# A nanobody against a bacterial RNA-binding protein

Our target, a bacterial RNA-binding protein, has this sequence: MTSENYLSQTRELAGVPVNVTSYKIGDRFYCHVSSVDPGATIARVEAASSAAAETLALGKAAARLSGKRG

Our binder, a nanobody, starts from this one: QVQLAESGGGLVQPGGSLRLSCSASGGSSSIDVMGWYRQAPGKQRELVASILMFGVVITNYADSVKGRFTISRDNVEKRVYLEMNNLKPEDTAVYYCNAFIENRSYWGQGTQVTVSS

Co-folded model of the target and the binder:
């Protein structure tokens, strides 16, 4: 299985630089949000649409970084 | 089942502005993501903008509309807006509201936007 539409970009989320990595395998879309340093995954989403995967992953990561849970 | 109603499309000259609105009604599940897609004749439906419907505001835009279009939400009323500025002929398309709920997409009927001199 080969990934397609691979894109990795850095953006700021809740004051923290993160890497946002998106790709497609078959008809499923994936997005990983990871810290720039040390590179640990903060959130990962699989979804039926690329926009949903990215938007949900960013939302989950933002909640975790902002300490939504303390 | 959720129902989506779009409004605000129309005919406008290049450089003009339009504001699209979409309201979601019905359904009992919380909406995760809403957004706007567009489809020109003979082309595939493409993302224009999406927005997270809970928590902090998270938005995504197609590169072709960044700086010209703004998506916004009213998550209490389950409504999203697309403010389109500096419209170009290549923005001509049917614009569809999308709601993403429990890993499924739901679509409105679409509203025509035509940018022509």
């Amino acid at each position: 299985m080969t990934s397609e539409n691979y894109l990795s970009q850095t953006r700021e989320l809740a004051g923290v630089p993160v890497n946002v990595t998106s790709y497609k395998i078959g008809d499923r879309f994936y997005c990983h949000v990871s810290s720039v340093d040390p590179g640990a995954t903060i959130a990962r989403v699989e979804a039926a649409s690329s926009a949903a995967a990215e938007t949900l992953a960013l939302g989950k990561a933002a909640a975790r970084l902002s300490g939504k849970r303390g | 089942q959720v129902q989506l109603a779009e409004s605000g499309g129309g005919l406008v000259q290049p450089g003009g502005s339009l504001r699209l609105s979409c309201s979601a009604s019905g359904g009992s599940s919380s909406i995760d993501v809403m957004g706007w897609y567009r489809q020109a004749p003979g082309k595939q439906r493409e993302l224009v903008a999406s927005i997270l419907m809970f928590g902090v505001v998270i938005t995504n835009y197609a590169d072709s509309v960044k700086g010209r279009f703004t998506i916004s939400r009213d998550n209490v009323e389950k409504r999203v807006y697309l403010e389109m500025n500096n419209l170009k002929p290549e923005d001509t398309a049917v614009y569809y509201c999308n709601a993403f709920i429990e890993n499924r997409s739901y679509w409105g009927q679409g509203t025509q936007v035509t940018v022509s001199s």

The site centres on a helical stretch of the target from Ala51 to Ala62, flanked by strand residues Arg11, Leu13 and Ala47 and loop residues Ala48, Ser49 and Lys68. Numbering runs sequentially along each chain, without an antibody scheme.

All structures here are computed, so every effect on binding is a prediction, not a measurement. Each design makes one replacement in the binder and is compared with the parent, the best design so far.

## Asp32Ile

We begin in CDR1, where Asp32 rests against the target's Leu56. Note that isoleucine is expected to weaken the complex greatly. No reliable binding pose emerges. A hydrophobic partner for leucine sounds attractive, but the loop may depend on aspartate's polarity or shape.

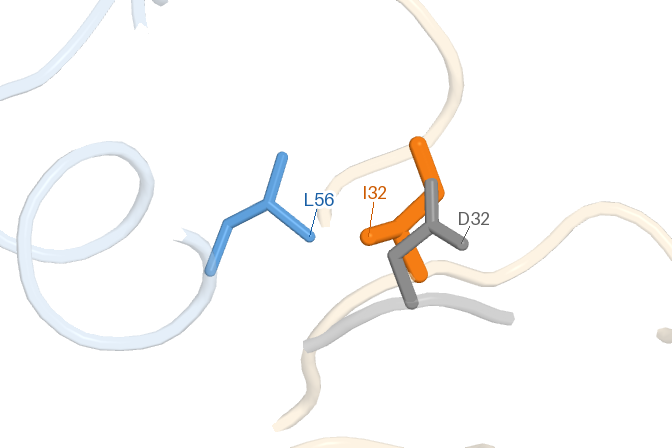
Asp32Ile beside Leu56, with the old side chain gray, the new one orange and the target blue, as in all close-ups. Throughout, dashed lines are the polar contacts of just the one model drawn; the discussion ignores those that don't recur across predictions.

## Phe100Asp

In CDR3, Phe100 lies against the target's Ala47, Ala52 and Leu56. The predicted summary for aspartate: a setback. Of those partners it keeps only Ala52, and neighbouring contacts rearrange, with the binder's Asn60 moving its hydrogen bond from target Thr55 to Glu54. A short, charged group probably covers this nonpolar patch poorly.

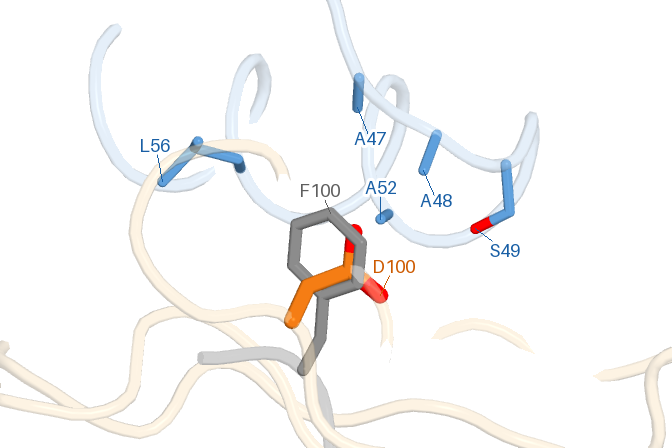
Phe100Asp with target Ala47, Ala52 and Leu56.

## Val56Thr

The binder's Val56, in CDR2, just grazes the target's Ala62. We annotate threonine as affinity-enhancing in the model, and it joins the parent. It has no lasting target contact, and the binder's Asp32 eases away from target Leu56. The contacts don't explain the gain, though a hydroxyl may suit an exposed position.

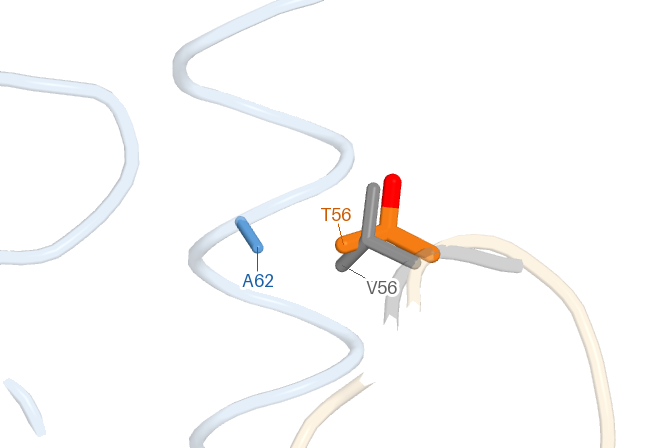
Val56Thr near target Ala62.

## Asp32Leu

Asp32 now only brushes the target's Leu56. Here is the call for leucine: predicted binding is sharply down. The model cannot place the binder with confidence. With both leucine and isoleucine faring badly, aspartate's value probably lies in something beyond that light contact.

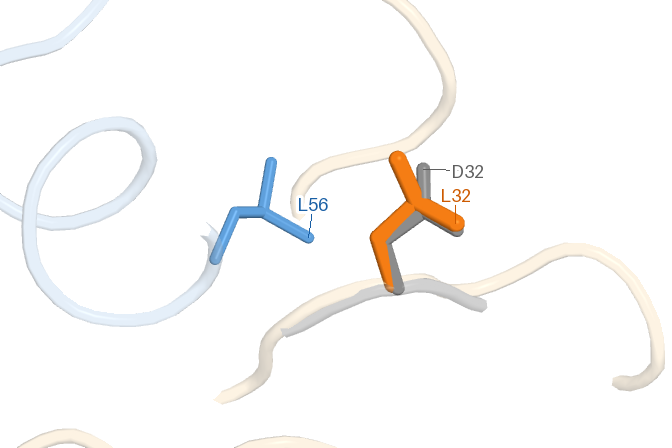
Asp32Leu, overlaid on the earlier design's pose, beside target Leu56.

## Ile58Val

Ile58, in CDR2, sits against the target's Leu58. With valine installed, we expect an inferior binder. Valine still reaches Leu58 and adds Gly59, but the binder's Asn60 stops packing against target Glu54. Perhaps the shorter side chain lets the loop settle differently, at a neighbour's expense.

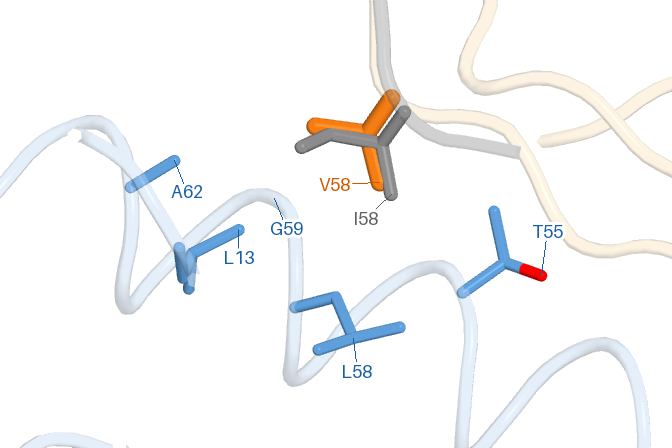
Ile58Val with target Leu58 and Gly59.

## Val33Thr

Back in CDR1, Val33 nestles against the target's Thr55 and Leu56. Note that threonine should weaken the modelled complex severely. No convincing pose remains. The two side chains are almost the same size, so the likely cost is putting a hydroxyl where a methyl meets nonpolar surface.

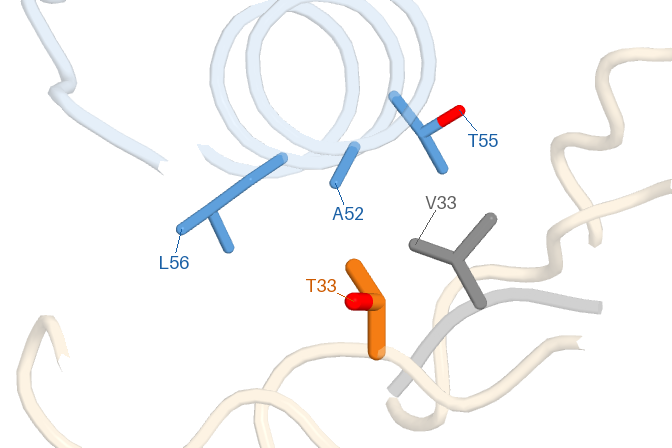
Val33Thr with target Ala52, Thr55 and Leu56.

## Ile51Ser

Ile51, in CDR2, has only a glancing contact with the target's Thr55. In summary, serine is a predicted setback. The glancing contact survives, but the backbone of the binder's Thr59 loses its hydrogen bond to target Arg11. Isoleucine may be supporting CDR2 from within.

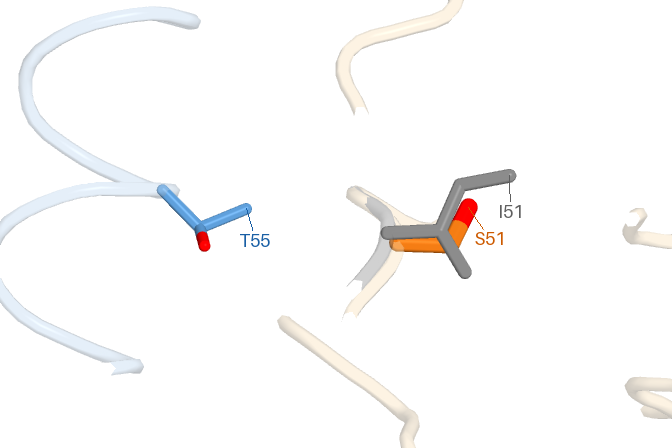
Ile51Ser near target Thr55.

## Ile51His

The same isoleucine, at the fringe of target Thr55, now becomes histidine. The computed annotation is strongly affinity-reducing. Histidine also skims Thr55, while the binder's Leu52 comes away from target Leu56. Both replacements disturb other residues, suggesting that the loop needs an aliphatic support here.

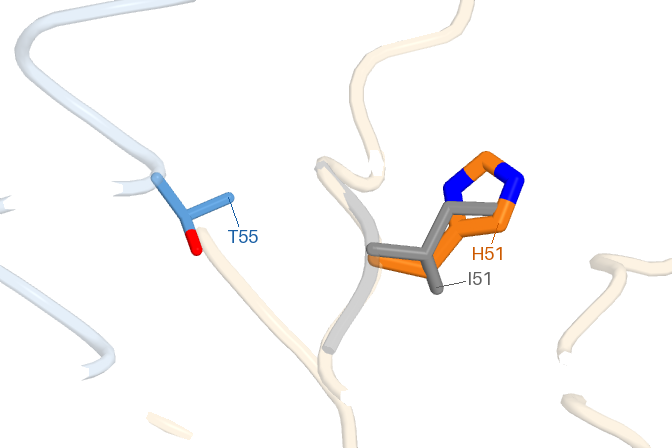
Ile51His near target Thr55.

## Ser105Pro

Ser105, in CDR3, lightly meets the target's Ser49. Our call for proline: modelled binding is far down. There is no trustworthy pose to inspect. Proline restricts the backbone and removes an amide hydrogen, either of which could distort CDR3.

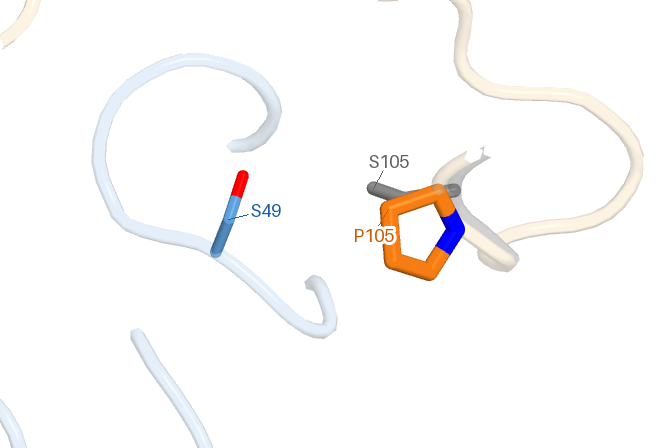
Ser105Pro near target Ser49.

## Phe100Leu

In this parent, Phe100 covers the target's Ala47, Ala48, Ser49 and Ala52. With leucine installed, the prediction is a far inferior binder. The model finds no dependable pose. Leucine fares even worse than aspartate did, so hydrophobicity alone is not enough; the broad, flat ring probably matters.

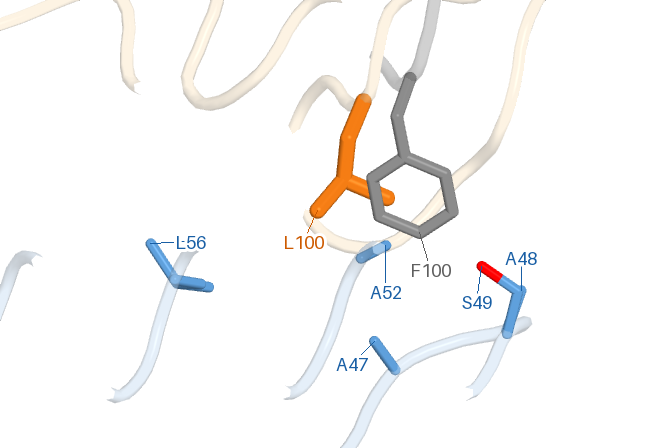
Phe100Leu with target Ala47, Ala48, Ser49 and Ala52.

## Ser50Met

Ser50, in CDR2, hydrogen-bonds to the target's Thr55. Note that methionine is expected to weaken the complex considerably. Its docking is left uncertain. Methionine cannot stand in for the hydroxyl, and its length may crowd the helix.

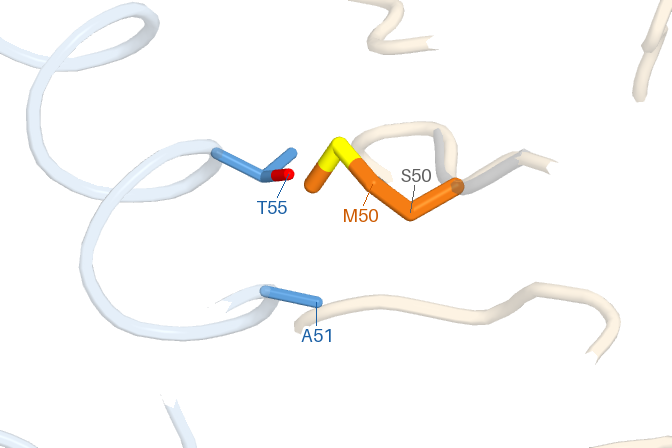
Ser50Met, overlaid on the earlier design's pose, with target Ala51 and Thr55.

## Asn103Met

Asn103, in CDR3, leans on the target's Ala48 and hydrogen-bonds to its backbone. The summary for methionine: a major predicted setback. No credible pose appears. An exposed loop backbone offers polar partners, which a largely nonpolar side chain presumably leaves unsatisfied.

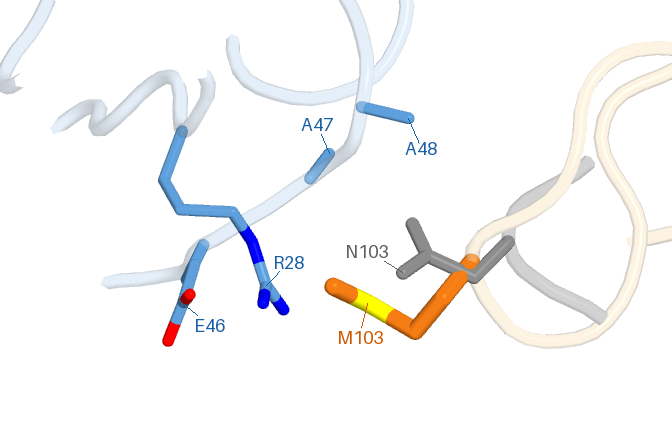
Asn103Met with target Arg28, Ala47 and Ala48.

## Ile58Phe

We return to the binder's Ile58, lying against the target's Leu58. Phenylalanine earns a predicted annotation of heavily affinity-reducing. The binder has no well-defined placement. Given that valine also lost ground, this spot seems sized for isoleucine, with too little room for a ring.

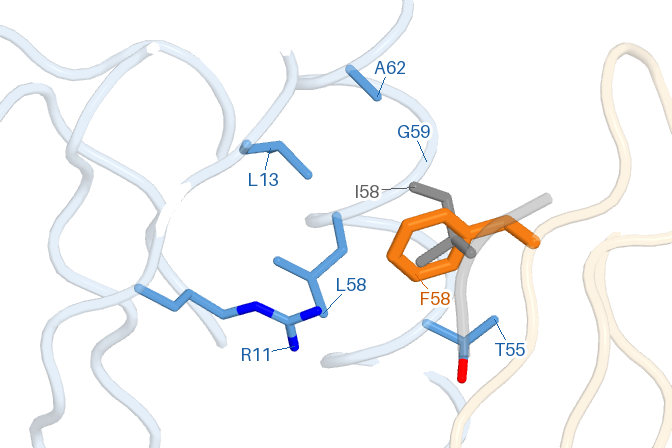
Ile58Phe with target Leu13, Leu58 and Gly59.

## Phe54Tyr

Phe54, in CDR2, presses against the target's Leu56. The call for tyrosine: computed binding is up, and Tyr54 joins Thr56 in the parent. Yet tyrosine only grazes Leu56, and the binder's Leu52 loses its packing there. The contacts leave this gain unexplained; possibly the hydroxyl suits a solvent-facing edge.

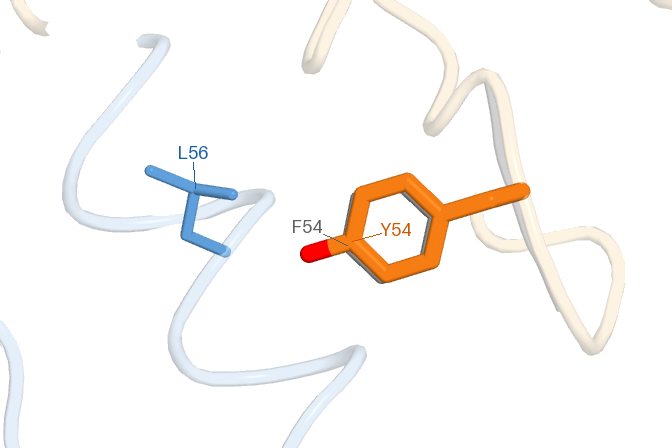
Phe54Tyr beside target Leu56.

## Asn103Val

Asn103 still hydrogen-bonds to the backbone of the target's Ala48. With valine installed, we predict a much poorer binder. The model settles on no reliable pose. Long methionine and compact valine both lack the amide, which points to that hydrogen bond as the likely requirement.

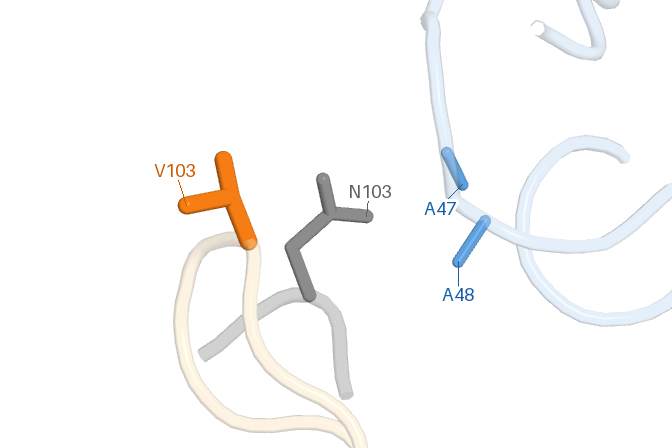
Asn103Val with target Ala47 and Ala48.

## Phe100Gly

Here Phe100 spans the target's Ala47, Ala52 and Leu56. Note that glycine is predicted to weaken the complex drastically. It holds no steady contact, and the binder's Asn103 loses its bond to target Ala48. The ring may both cover the patch and position the rest of CDR3.

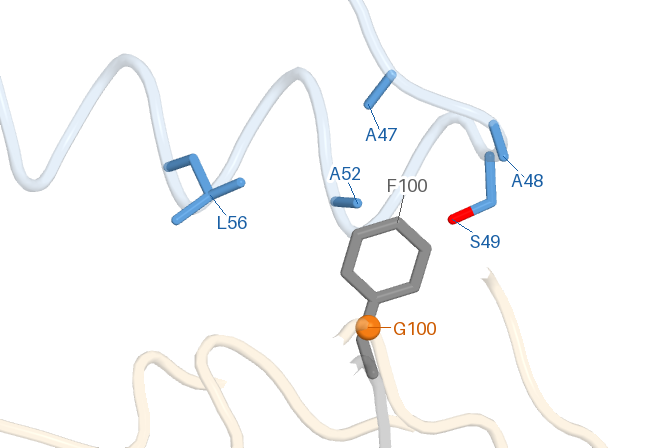
Phe100Gly with target Ala47, Ala48, Ala52 and Leu56.

## Ser50Met alongside Tyr54

Methionine again replaces Ser50, the hydrogen-bond partner of target Thr55, now in the Tyr54 parent. The summary: a large computed setback. This time we can see methionine resting on target Ala51, with the Thr55 bond gone and the binder's Asn60 no longer bonded to target Glu54. Nonpolar packing apparently cannot repay those losses.

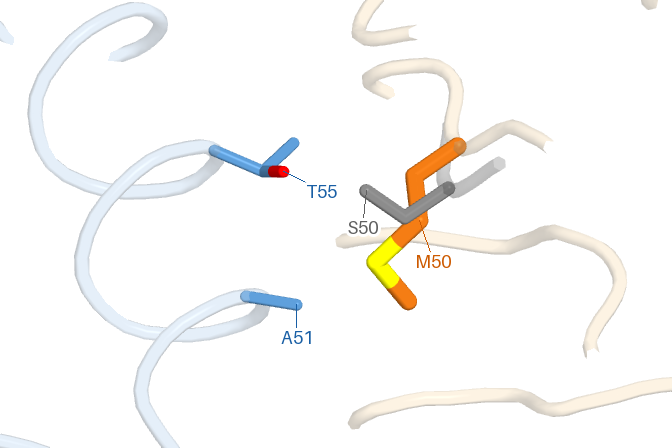
Ser50Met with target Ala51 and Thr55.

## Ser50Asn

Next, Ser50 gives up its hydroxyl, bonded to target Thr55, for an amide. The predicted annotation for asparagine is affinity-enhancing, and we carry it forward. Asn50 keeps the Thr55 bond and also bonds to the backbone of target Ala51. The binder's Ile58 picks up target Gly59, while Asn60 trades its bond to target Glu54 for bonds to Arg11 and Thr55. The amide probably adds reach while keeping the polarity that methionine lacks.

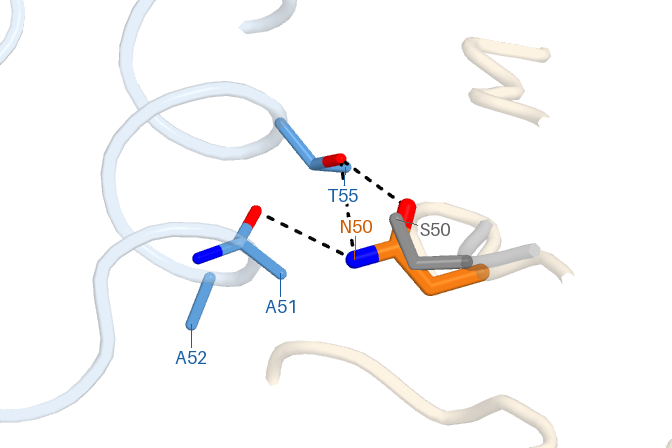
Ser50Asn with target Ala51, Ala52 and Thr55.

## Ser105Arg

The binder's Ser105 sits at the very edge of contact with target Ser49. Here is the call for arginine: predicted binding is down. Arginine does pack against Ser49, so the contacts don't account for the loss. Taken with proline, it hints that a small, adaptable residue suits this part of CDR3.

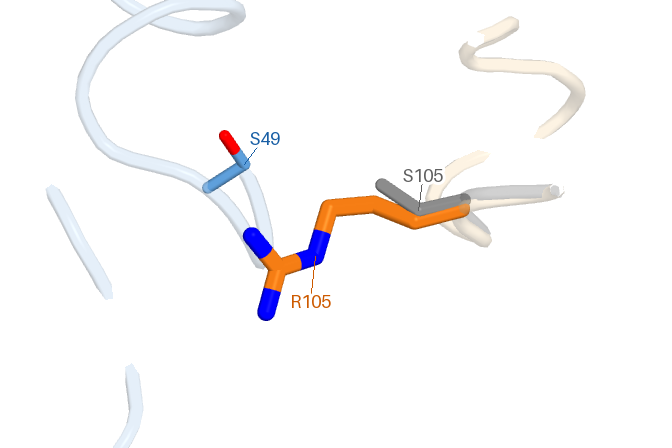
Ser105Arg beside target Ser49.

## Val56Thr, Phe54Tyr and Ser50Asn together

The best design carries these three CDR2 replacements: QVQLAESGGGLVQPGGSLRLSCSASGGSSSIDVMGWYRQAPGKQRELVANILMYGTVITNYADSVKGRFTISRDNVEKRVYLEMNNLKPEDTAVYYCNAFIENRSYWGQGTQVTVSS

It is predicted to bind far better than the starting nanobody, and its interface is modelled with confidence.

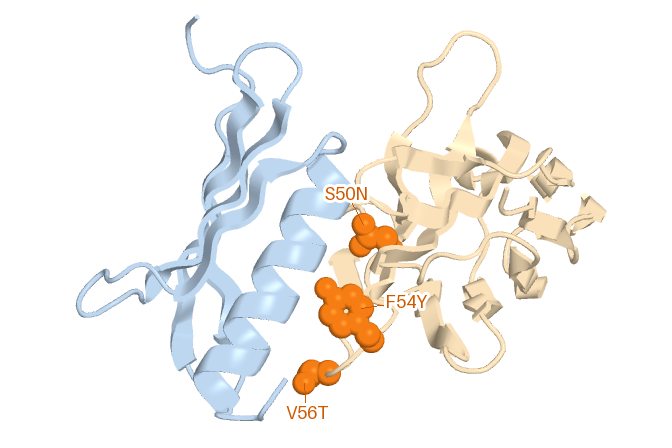
The final complex, target pale blue and binder pale orange, with the side chains that differ from the start as orange spheres.

So what does this target want? The predictions favor close nonpolar fits around its helix: the binder's Val33 on Thr55 and Leu56, Ile58 on Leu58 and Gly59, and the Phe100 ring across Ala47, Ser49, Ala52 and Leu56. The binder's Leu47 and Leu52, never varied, add packing on target Ala51 and Thr55.

They also favor compact polar groups: Asn50 bonded to the target's Thr55 and Ala51 backbone, and Asn103 to its Ala48 backbone. The binder's Asn60 and Thr59 backbone extend this network to target Arg11. At the margins, the models prefer binder Tyr54 and Thr56, for less clear reasons.

In the binder, the predictions argue against nonpolar replacements at 32, 50 and 103, polar ones at 33 and 51, resizing Ile58, removing the ring at 100, and proline or arginine at 105. Even residues that hardly reach the target can matter, and a new contact does not guarantee better predicted binding.